Client: How can an antibody cover a helical surface where greasy side chains sit beside acidic ones, which are costly to pull out of water? My target is a STAS domain-containing protein from Rhizobiaceae.

Target: MTVSVVDNSIRLTGPCGVEEVETLVGYMDLHPDLYIDLSAATTIHTALWQAMMVFRPSIRGTPASSSISDKVFAELTANLGESR

Starting Fv: VH: EVQLVESGGGLVQPGGSLRLSCAASGFHFMFYTMNWVRQAPGKGLEWVGEIKPFYKGGTTHYAESVKGRFTISRDDSKNSLYLQMNSLKTEDTAVYYCARMYQGGSDGRVHGEGLDPWGQGTTVTVSS VL: DIVMTQTPLSLSVTPGQPASISCKSSQSLVDSYGTNDLNWVLQKPGQSPQRLIYEASNRASGVPDRFSGSGSGTDFTLKISRVEAEDVGVYYCMQIYGLITFGQGTKLEIK

Predicted structure:
């Protein structure tokens, strides 16, 4: 599964498209104490980044994407989660 | 506290128009499908329509009884849901509720579970 | 549209006795995940509706365990093992498989 709950984390795996937004939002609502693990993600759709910027969960890891936008979003969401 | 508060109900003549509002708080409104449900005096619940969140294209669907006359919209920056009612008929007399489609994580899957919460309702009376 | 049919439409129950409400849908409510997209909703006198049961058999948070849902496909049942005075109101089945539709409602009264 591209978005799943593993132990103490919500793990994003591989390419995560817009179709995963509902699942990610649902998990963040149900598990506000879990961190998001991006270490196995490759690409992440902008809507998923927006959800993480709004919910401000703890973020661990970075996606394997070479996209500059994904790198910028990962840095922004990590900083927002820490300032909570 | 997750809350929905409807407003804008009132008395209107047949053929008139009215705009209802629903103010949301306590949850991230922009990510949820929102619904309008109505209840005529002494009658059961009747679904009116829905509006999908931005990542599903903001698409609307309506009950046949209101299609073409009612328009649902949302303003995510104001956490607000709206119902524009045109060409009102006496049969549109009802209490109007807004309700959120709750997204649950049953069995490791997340999908819509049902309407939760519901607002307190606002009364629309269409009468000569 | 999916037609939802409830029986009975009215029910008068002595406190402490069981109650049972049937709901039938015009088509199967089993989605692609194998989940029954059937809710039970209660509207107490003078109040807004509230969710009781989701996915046919799961109690919503805060719902007493005397409420139970069962059934699959097209035939569903809500049971109250011991009716209490606070259980009065109108019970609706509601499907979310397609565009939402409700049953007619079952009014529960204490006799």
């Amino acid at each position: 599964m591209t978005v799943s709950v593993v132990d103490n984390s919500i793990r994003l795996t591989g390419p995560c498209g817009v179709e995963e937004v509902e699942t990610l939002v649902g998990y963040m609502d149900l598990h506000p104490d879990l961190y998001i693990d991006l270490s196995a993600a490759t690409t992440i759709h902008t809507a998923l980044w927006q959800a993480m910027m709004v919910f401000r969960p703890s973020i661990r890891g970075t996606p394997a994407s070479s996209s500059i936008s994904d790198k910028v979003f990962a840095e922004l969401t990590a900083n927002l989660g820490e300032s909570r | 506290e997750v809350q929905l508060v409807e407003s804008g109900g009132g008395l209107v003549q047949p053929g008139g128009s009215l705009r209802l509002s629903c103010a949301a708080s306590g949850f991230h409104f922009m990510f949820y499908t929102m619904n309008w449900v109505r209840q005529a005096p002494g009658k059961g619940l009747e679904w009116v329509g829905e509006i999908k969140p931005f990542y599903k294209g903001g698409t609307t669907h309506y009950a046949e009884s209101v299609k073409g006359r009612f328009t649902i919209s949302r303003d995510d920056s104001k956490n607000s849901l709206y119902l524009q009612m045109n060409s009102l008929k006496t049969e549109d007399t009802a209490v109007y509720y807004c309700a959120r489609m709750y997204q649950g994580g049953s069995d490791g899957r997340v999908h819509g579970e049902g309407l939760d919460p519901w607002g307190q309702g606002t009364t629309v009376t269409v009468s000569s | 549209d999916i037609v939802m049919t409830q029986t009975p439409l009215s029910l008068s129950v002595t406190p402490g006795q069981p109650a049972s409400i049937s709901c039938k849908s015009s088509q199967s409510l089993v989605d692609s995940y194998g989940t029954n997209d059937l809710n039970w909703v209660l509207q107490k006198p003078g109040q807004s509706p509230q969710r009781l049961i989701y996915e046919a058999s799961n109690r919503a948070s805060g719902v007493p365990d005397r409420f139970s849902g069962s059934g699959s496909g097209t035939d569903f049942t809500l049971k109250i093992s011991r009716v209490e005075a606070e259980d009065v109101g109108v019970y609706y089945c509601m499907q979310i498989y397609g565009l939402i539709t409700f049953g007619q409602g079952t009014k529960l009264e204490i006799k």

Consultant: Every structure and outcome here is computed, with binding judged from a modelled interface rather than measured at the bench. HC and LC denote the binder's heavy and light chains, each numbered sequentially, and residues without a chain label are the target's.

Client: What does HC Q103F do? That CDR-H3 glutamine rests against Glu22.

Consultant: Predicted binding is stronger, so this candidate becomes the parent, the design that further mutations build on. The ring keeps Glu22 and adds Val25, and that nonpolar contact probably outweighs the lost hydrogen bond between HC Tyr32 and Asp29.

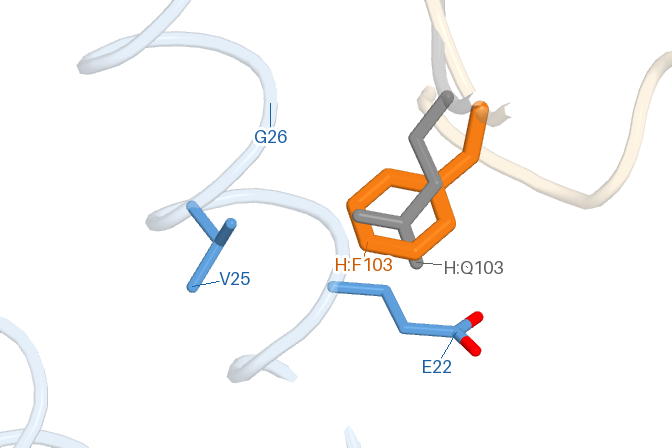
HC Q103F, with the old side chain gray, the new one orange, and target Glu22, Val25 and Gly26 blue. The close-ups each come from a single predicted structure, whose polar contacts are dashed; the description keeps to bonds found in a majority of the models.

Client: And HC Y55H, in CDR-H2, where tyrosine touches Val21 and Glu22?

Consultant: It ranks worse. Histidine keeps both contacts and hydrogen-bonds to Glu22, but HC Phe54 leaves Ala47. The smaller, more polar ring may support this loop's packing less well.

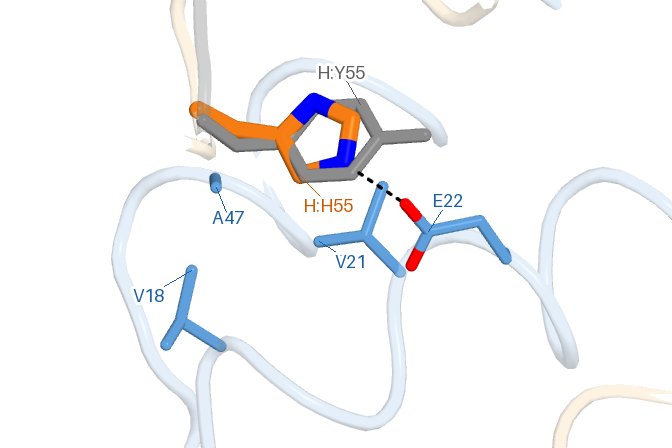
HC Y55H near target Val21, Glu22 and Ala47.

Client: What about HC F54L with R109I? The phenylalanine meets Ala47 and Gln50, while the CDR-H3 arginine has no lasting contact.

Consultant: Predicted affinity decreases. Leucine holds neither partner, isoleucine only grazes Tyr27, and HC Tyr55 loses Glu22, although HC Met30 picks up Gln50. The missing ring is a plausible cause, but neither mutation is isolated.

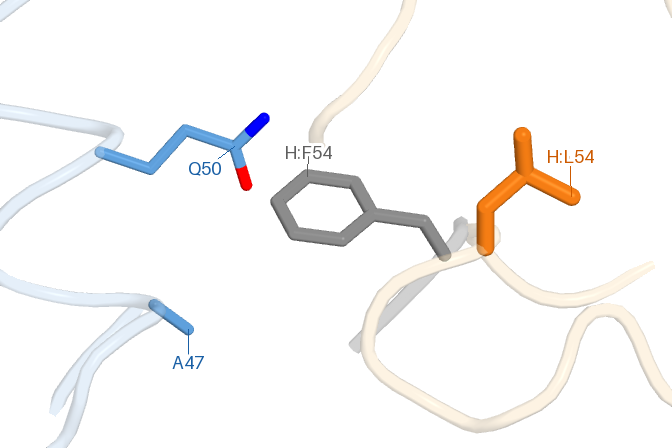
HC F54L beside target Ala47 and Gln50.

Client: Suppose HC F31Y comes with F103D. In CDR-H1, HC Phe31 sits among Val25, Ala51, Val54 and Phe55, and HC Phe103 covers Glu22 and Val25.

Consultant: That ranks far worse, and the binder cannot be placed reliably. A hydroxyl in a greasy patch and an acid beside Glu22 could both be costly.

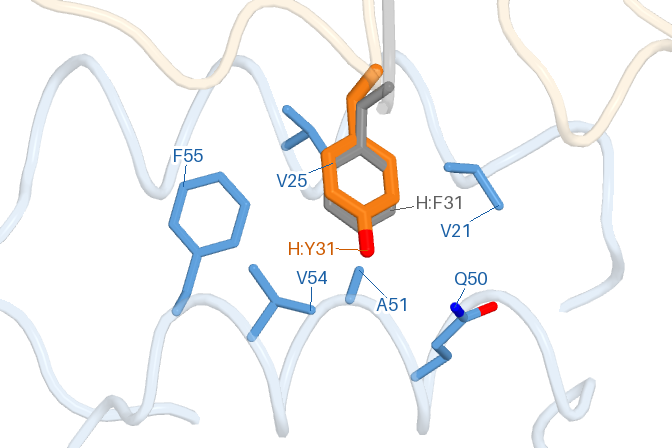
HC F31Y among target Val25, Ala51, Val54 and Phe55.

Client: How does HC H28V with G104L fare? The CDR-H1 histidine lies against Val54 and Phe55, and the CDR-H3 glycine has no regular partner.

Consultant: Predicted binding is weaker. Valine keeps both contacts and leucine finds none, while HC Phe31 gains Val21 and HC Phe54 loses Ala47. These shifts don't clearly explain the decline.

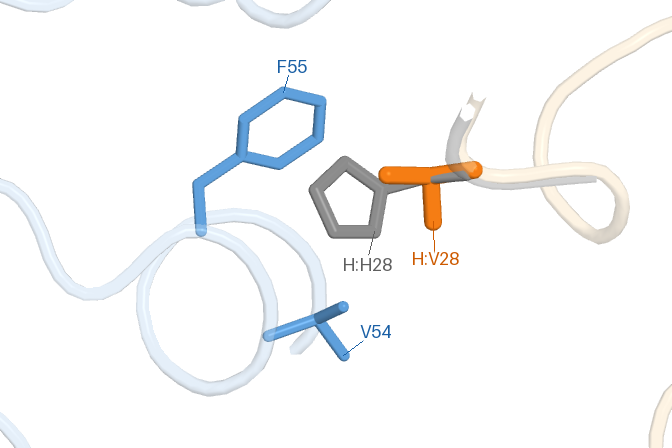
HC H28V beside target Val54 and Phe55.

Client: And HC G112Y, at another CDR-H3 glycine with no stable contact?

Consultant: Predicted affinity increases, making this the parent. The tyrosine lies against Glu22 and hydrogen-bonds to it, and HC Tyr55 now bonds to it too, though HC Phe54 loses Ala47. Tyrosine likely suits this acid because it offers a polar partner while covering it.

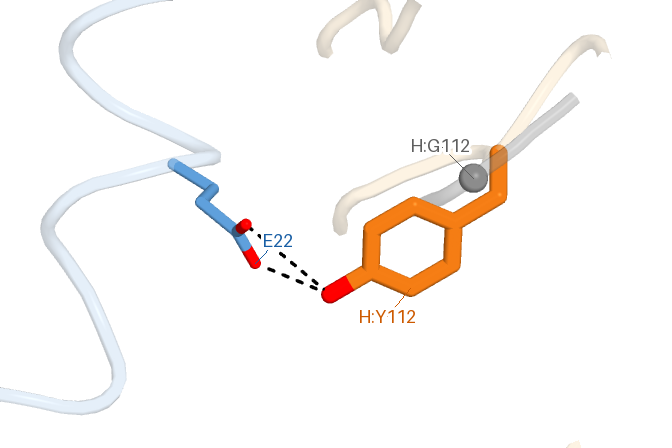
HC G112Y beside target Glu22.

Client: What if HC H28L alone replaces the histidine on Val54 and Phe55?

Consultant: It is predicted to weaken binding greatly. Leucine touches Val25 and Phe55, while HC Phe31 loses Val54 and Phe55, and HC Tyr55 loses its hydrogen bond. Despite gains elsewhere, the branched side chain seems to unsettle how CDR-H1 sits.

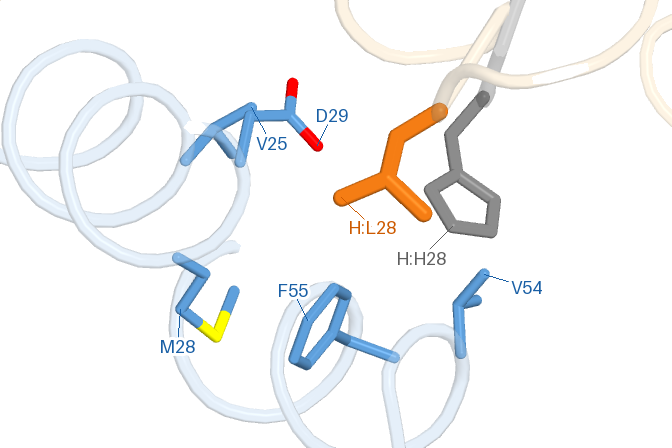
HC H28L near target Val25, Val54 and Phe55.

Client: HC Phe103 now spans Glu22, Val25 and Gly26. What does HC F103M do?

Consultant: It ranks far worse. Methionine misses Gly26, and the HC Tyr55 hydrogen bond goes, although HC Tyr32 regains Asp29. Hydrophobicity alone appears insufficient, so the ring's broad, flat shape probably matters.

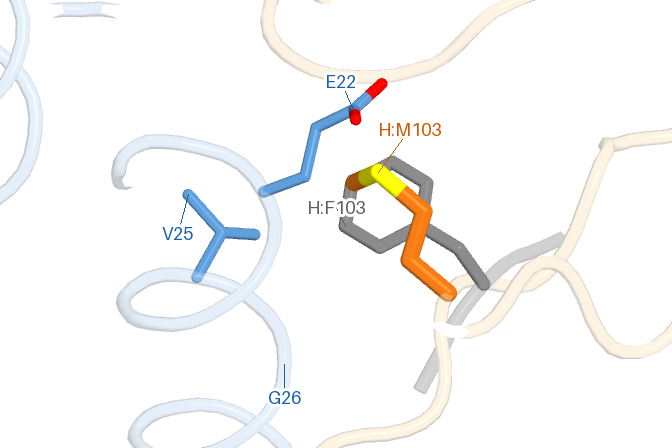
HC F103M near target Glu22, Val25 and Gly26.

Client: Consider HC F31S with F103V, changing the rings on the Val54 patch and on Glu22, Val25 and Gly26.

Consultant: Predicted binding is much weaker, with no dependable model of the complex. Shrinking both side chains presumably removes too much packing around Val25.

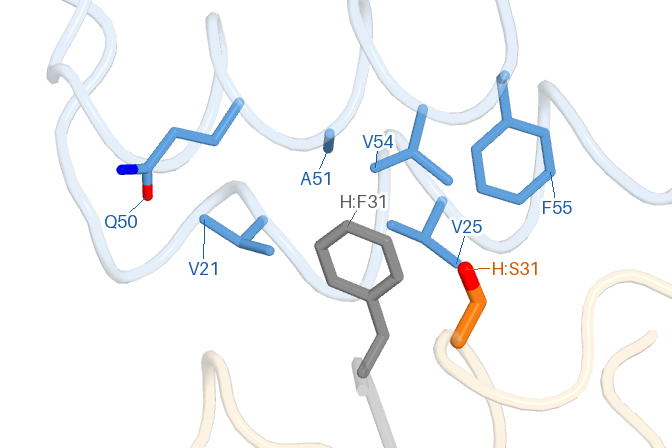
HC F31S among target Val25, Ala51, Val54 and Phe55.

Client: And HC F103E by itself, at that ring over Glu22, Val25 and Gly26?

Consultant: It is predicted to be very harmful. No trustworthy binding arrangement emerges, but glutamate would plausibly repel Glu22 and cover Val25 poorly.

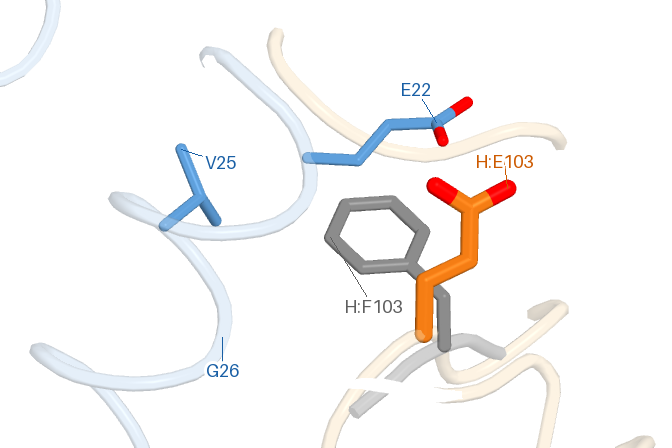
HC F103E near target Glu22, Val25 and Gly26.

Client: What about HC H28W with Y112N? The histidine touches Val54 and Phe55, and the tyrosine bonds to Glu22.

Consultant: Predicted affinity decreases sharply. Tryptophan retains both contacts, whereas asparagine lets go of Glu22, and added packing by HC Phe54 and HC Val110 doesn't compensate. Losing the tyrosine is a likely cause, though tryptophan's bulk may contribute.

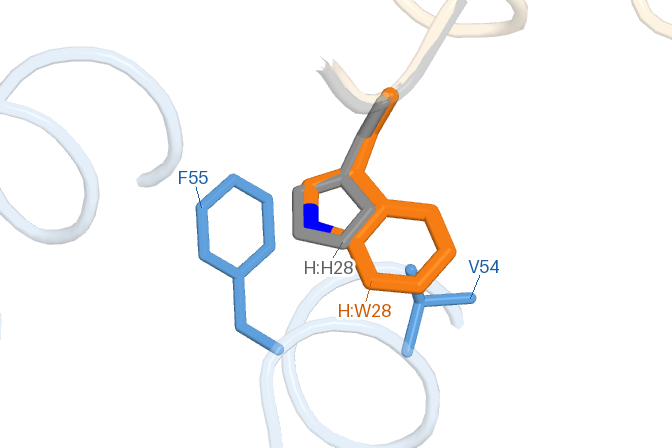
HC H28W beside target Val54 and Phe55.

Client: In CDR-H3, how about HC G105R with D107R? The glycine skims Thr23, Gly26, Tyr27 and Leu30, and the aspartate has a backbone hydrogen bond with Tyr27.

Consultant: This candidate ranks far worse. HC Arg105 leans on Tyr27 and Leu30, but HC Arg107 merely brushes Tyr27, without the bond. Two long cations near HC Arg109 may disturb the loop.

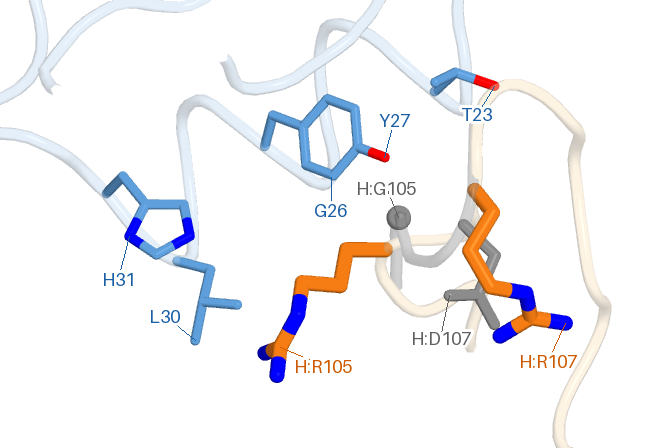
HC G105R and D107R near target Thr23, Gly26, Tyr27 and Leu30.

Client: Take HC F31Y with F103I. The old rings share Val25, one reaching toward Phe55 and the other toward Glu22.

Consultant: Predicted binding is far weaker, and the binder's placement is uncertain. Burying a hydroxyl, swapping a flat ring for a branched chain, or both could be responsible.

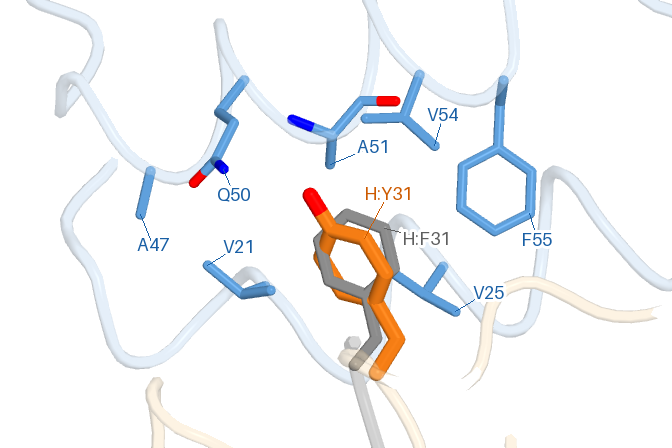
HC F31Y among target Val25, Ala51, Val54 and Phe55.

Client: What happens with HC F103S, again at the contact with Glu22, Val25 and Gly26?

Consultant: Predicted affinity decreases steeply. Serine only just reaches Gly26, and as with methionine, HC Tyr55 loses its hydrogen bond while HC Tyr32 gains one. Serine is probably too small to cover this stretch of helix.

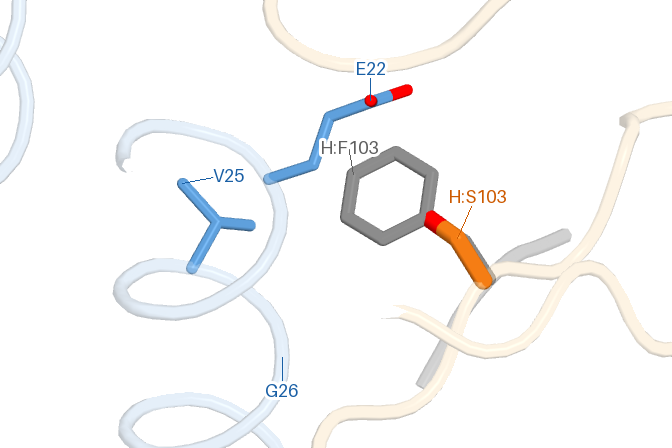
HC F103S near target Glu22, Val25 and Gly26.

Client: And HC Y55V with D107S? The tyrosine touches Val21 and bonds to Glu22, and the aspartate has its backbone bond with Tyr27.

Consultant: The pair is predicted to weaken binding. Valine contacts Ala47 instead, serine has no steady partner, and HC Phe54 loses Gln50. Either missing hydrogen bond could matter.

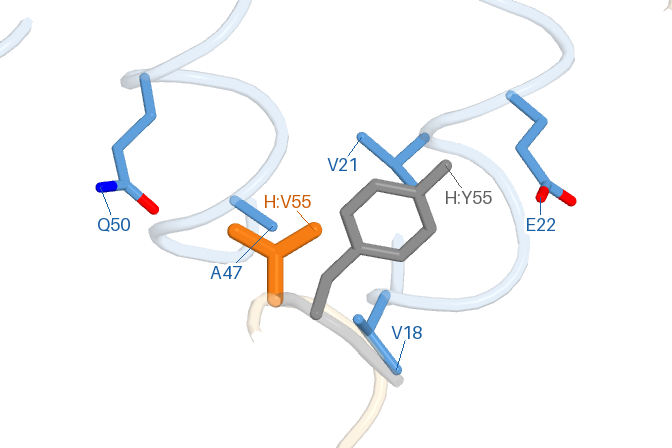
HC Y55V near target Val21, Glu22 and Ala47.

Client: What about HC F31M with G105A? The phenylalanine contacts Val25, Ala51, Val54 and Phe55, while the glycine skims the helix around Gly26.

Consultant: It ranks better, and both mutations pass into the parent. Methionine keeps all but Phe55, alanine settles against Thr23, Gly26 and Tyr27, and HC Tyr102 gains a hydrogen bond to Asp29. A methyl may fill a small gap while flexible methionine adapts to its patch, but the credit can't be divided.

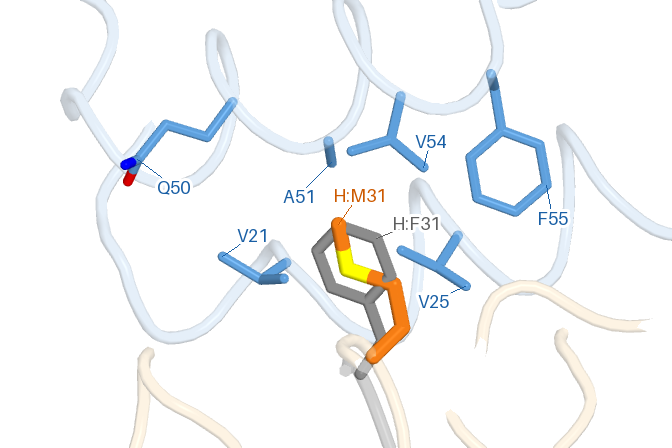
HC F31M among target Val25, Ala51, Val54 and Phe55.

Client: How does HC Y102M do, replacing that CDR-H3 partner of Asp29?

Consultant: It is predicted to be harmless, ranking about the same, so the parent stays. Methionine scarcely reaches Asp29, which suggests that the hydrogen bond adds little.

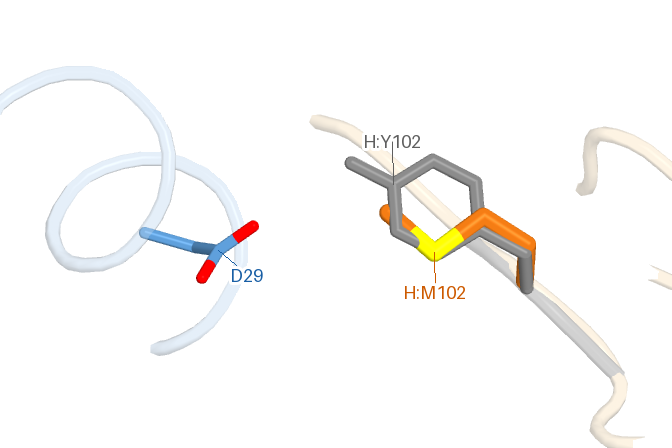
HC Y102M beside target Asp29.

Client: And HC H28M with M31F? The histidine touches Val54 and Phe55, and the methionine touches Val25, Ala51 and Val54.

Consultant: Predicted binding is weaker. HC Met28 adds Val25, HC Phe31 trades Val54 for Val21, and HC Tyr102 loses its bond. As with leucine at HC position 28, reaching Val25 may displace the nearby ring, though either mutation could contribute.

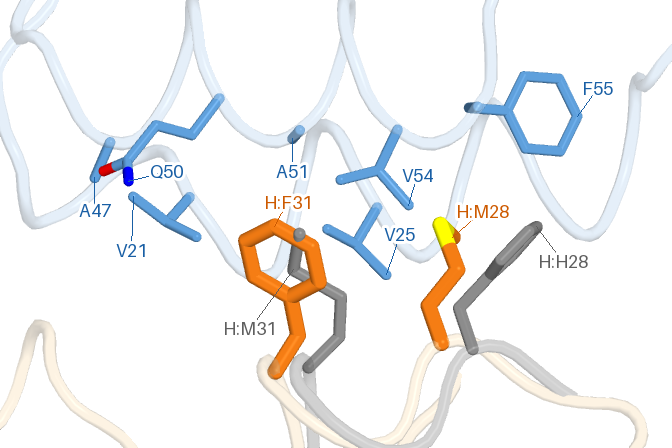
HC H28M and M31F near target Val21, Val25, Val54 and Phe55.

Client: Which candidate ranks highest overall?

Consultant: The one carrying HC F31M, Q103F, G105A and G112Y. It ranks far better than the start and has a confidently predicted interface.

Its sequence: VH: EVQLVESGGGLVQPGGSLRLSCAASGFHFMMYTMNWVRQAPGKGLEWVGEIKPFYKGGTTHYAESVKGRFTISRDDSKNSLYLQMNSLKTEDTAVYYCARMYFGASDGRVHYEGLDPWGQGTTVTVSS VL: DIVMTQTPLSLSVTPGQPASISCKSSQSLVDSYGTNDLNWVLQKPGQSPQRLIYEASNRASGVPDRFSGSGSGTDFTLKISRVEAEDVGVYYCMQIYGLITFGQGTKLEIK

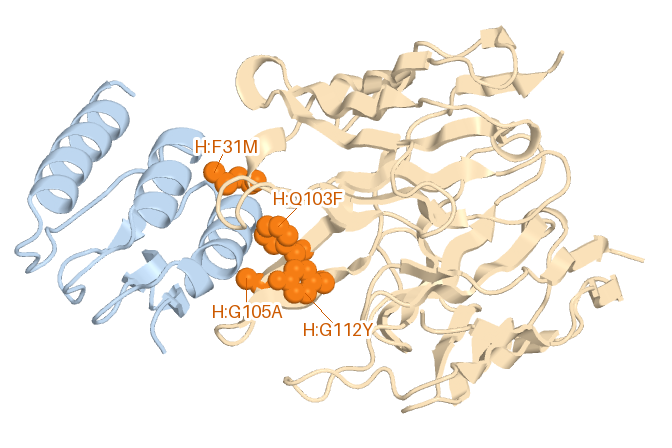
The whole complex, with the target pale blue, the binder pale orange and side chains that differ from the start as orange spheres.

Client: So what does this target want from a binder?

Consultant: The predictions favor nonpolar cover around Val25 and polar partners for Glu22, all supplied by HC loops rather than LC. The clearest preference is phenylalanine at HC 103, where glutamine, methionine, glutamate and serine each rank lower. Glu22 is best served by tyrosines at HC 55 and 112, alongside a salt bridge from HC Lys56.

Around Val54, the favored combination is histidine at HC 28 and a nonpolar side chain at HC 31, with HC Phe54 nearby on Ala47 and Gln50. Near Tyr27, it is a small alanine at HC 105 and backbone hydrogen bonds from HC Asp107 and HC Gly108. The preferences at HC 31, 54, 105 and 107 rest on paired mutations and are less certain, while HC 102 tolerates methionine.

The predictions argue against acidic or small side chains at HC 103, leucine at HC 28 and paired arginines facing Tyr27. Nor do they reward every extra hydrogen bond, since several candidates gain one and still rank worse.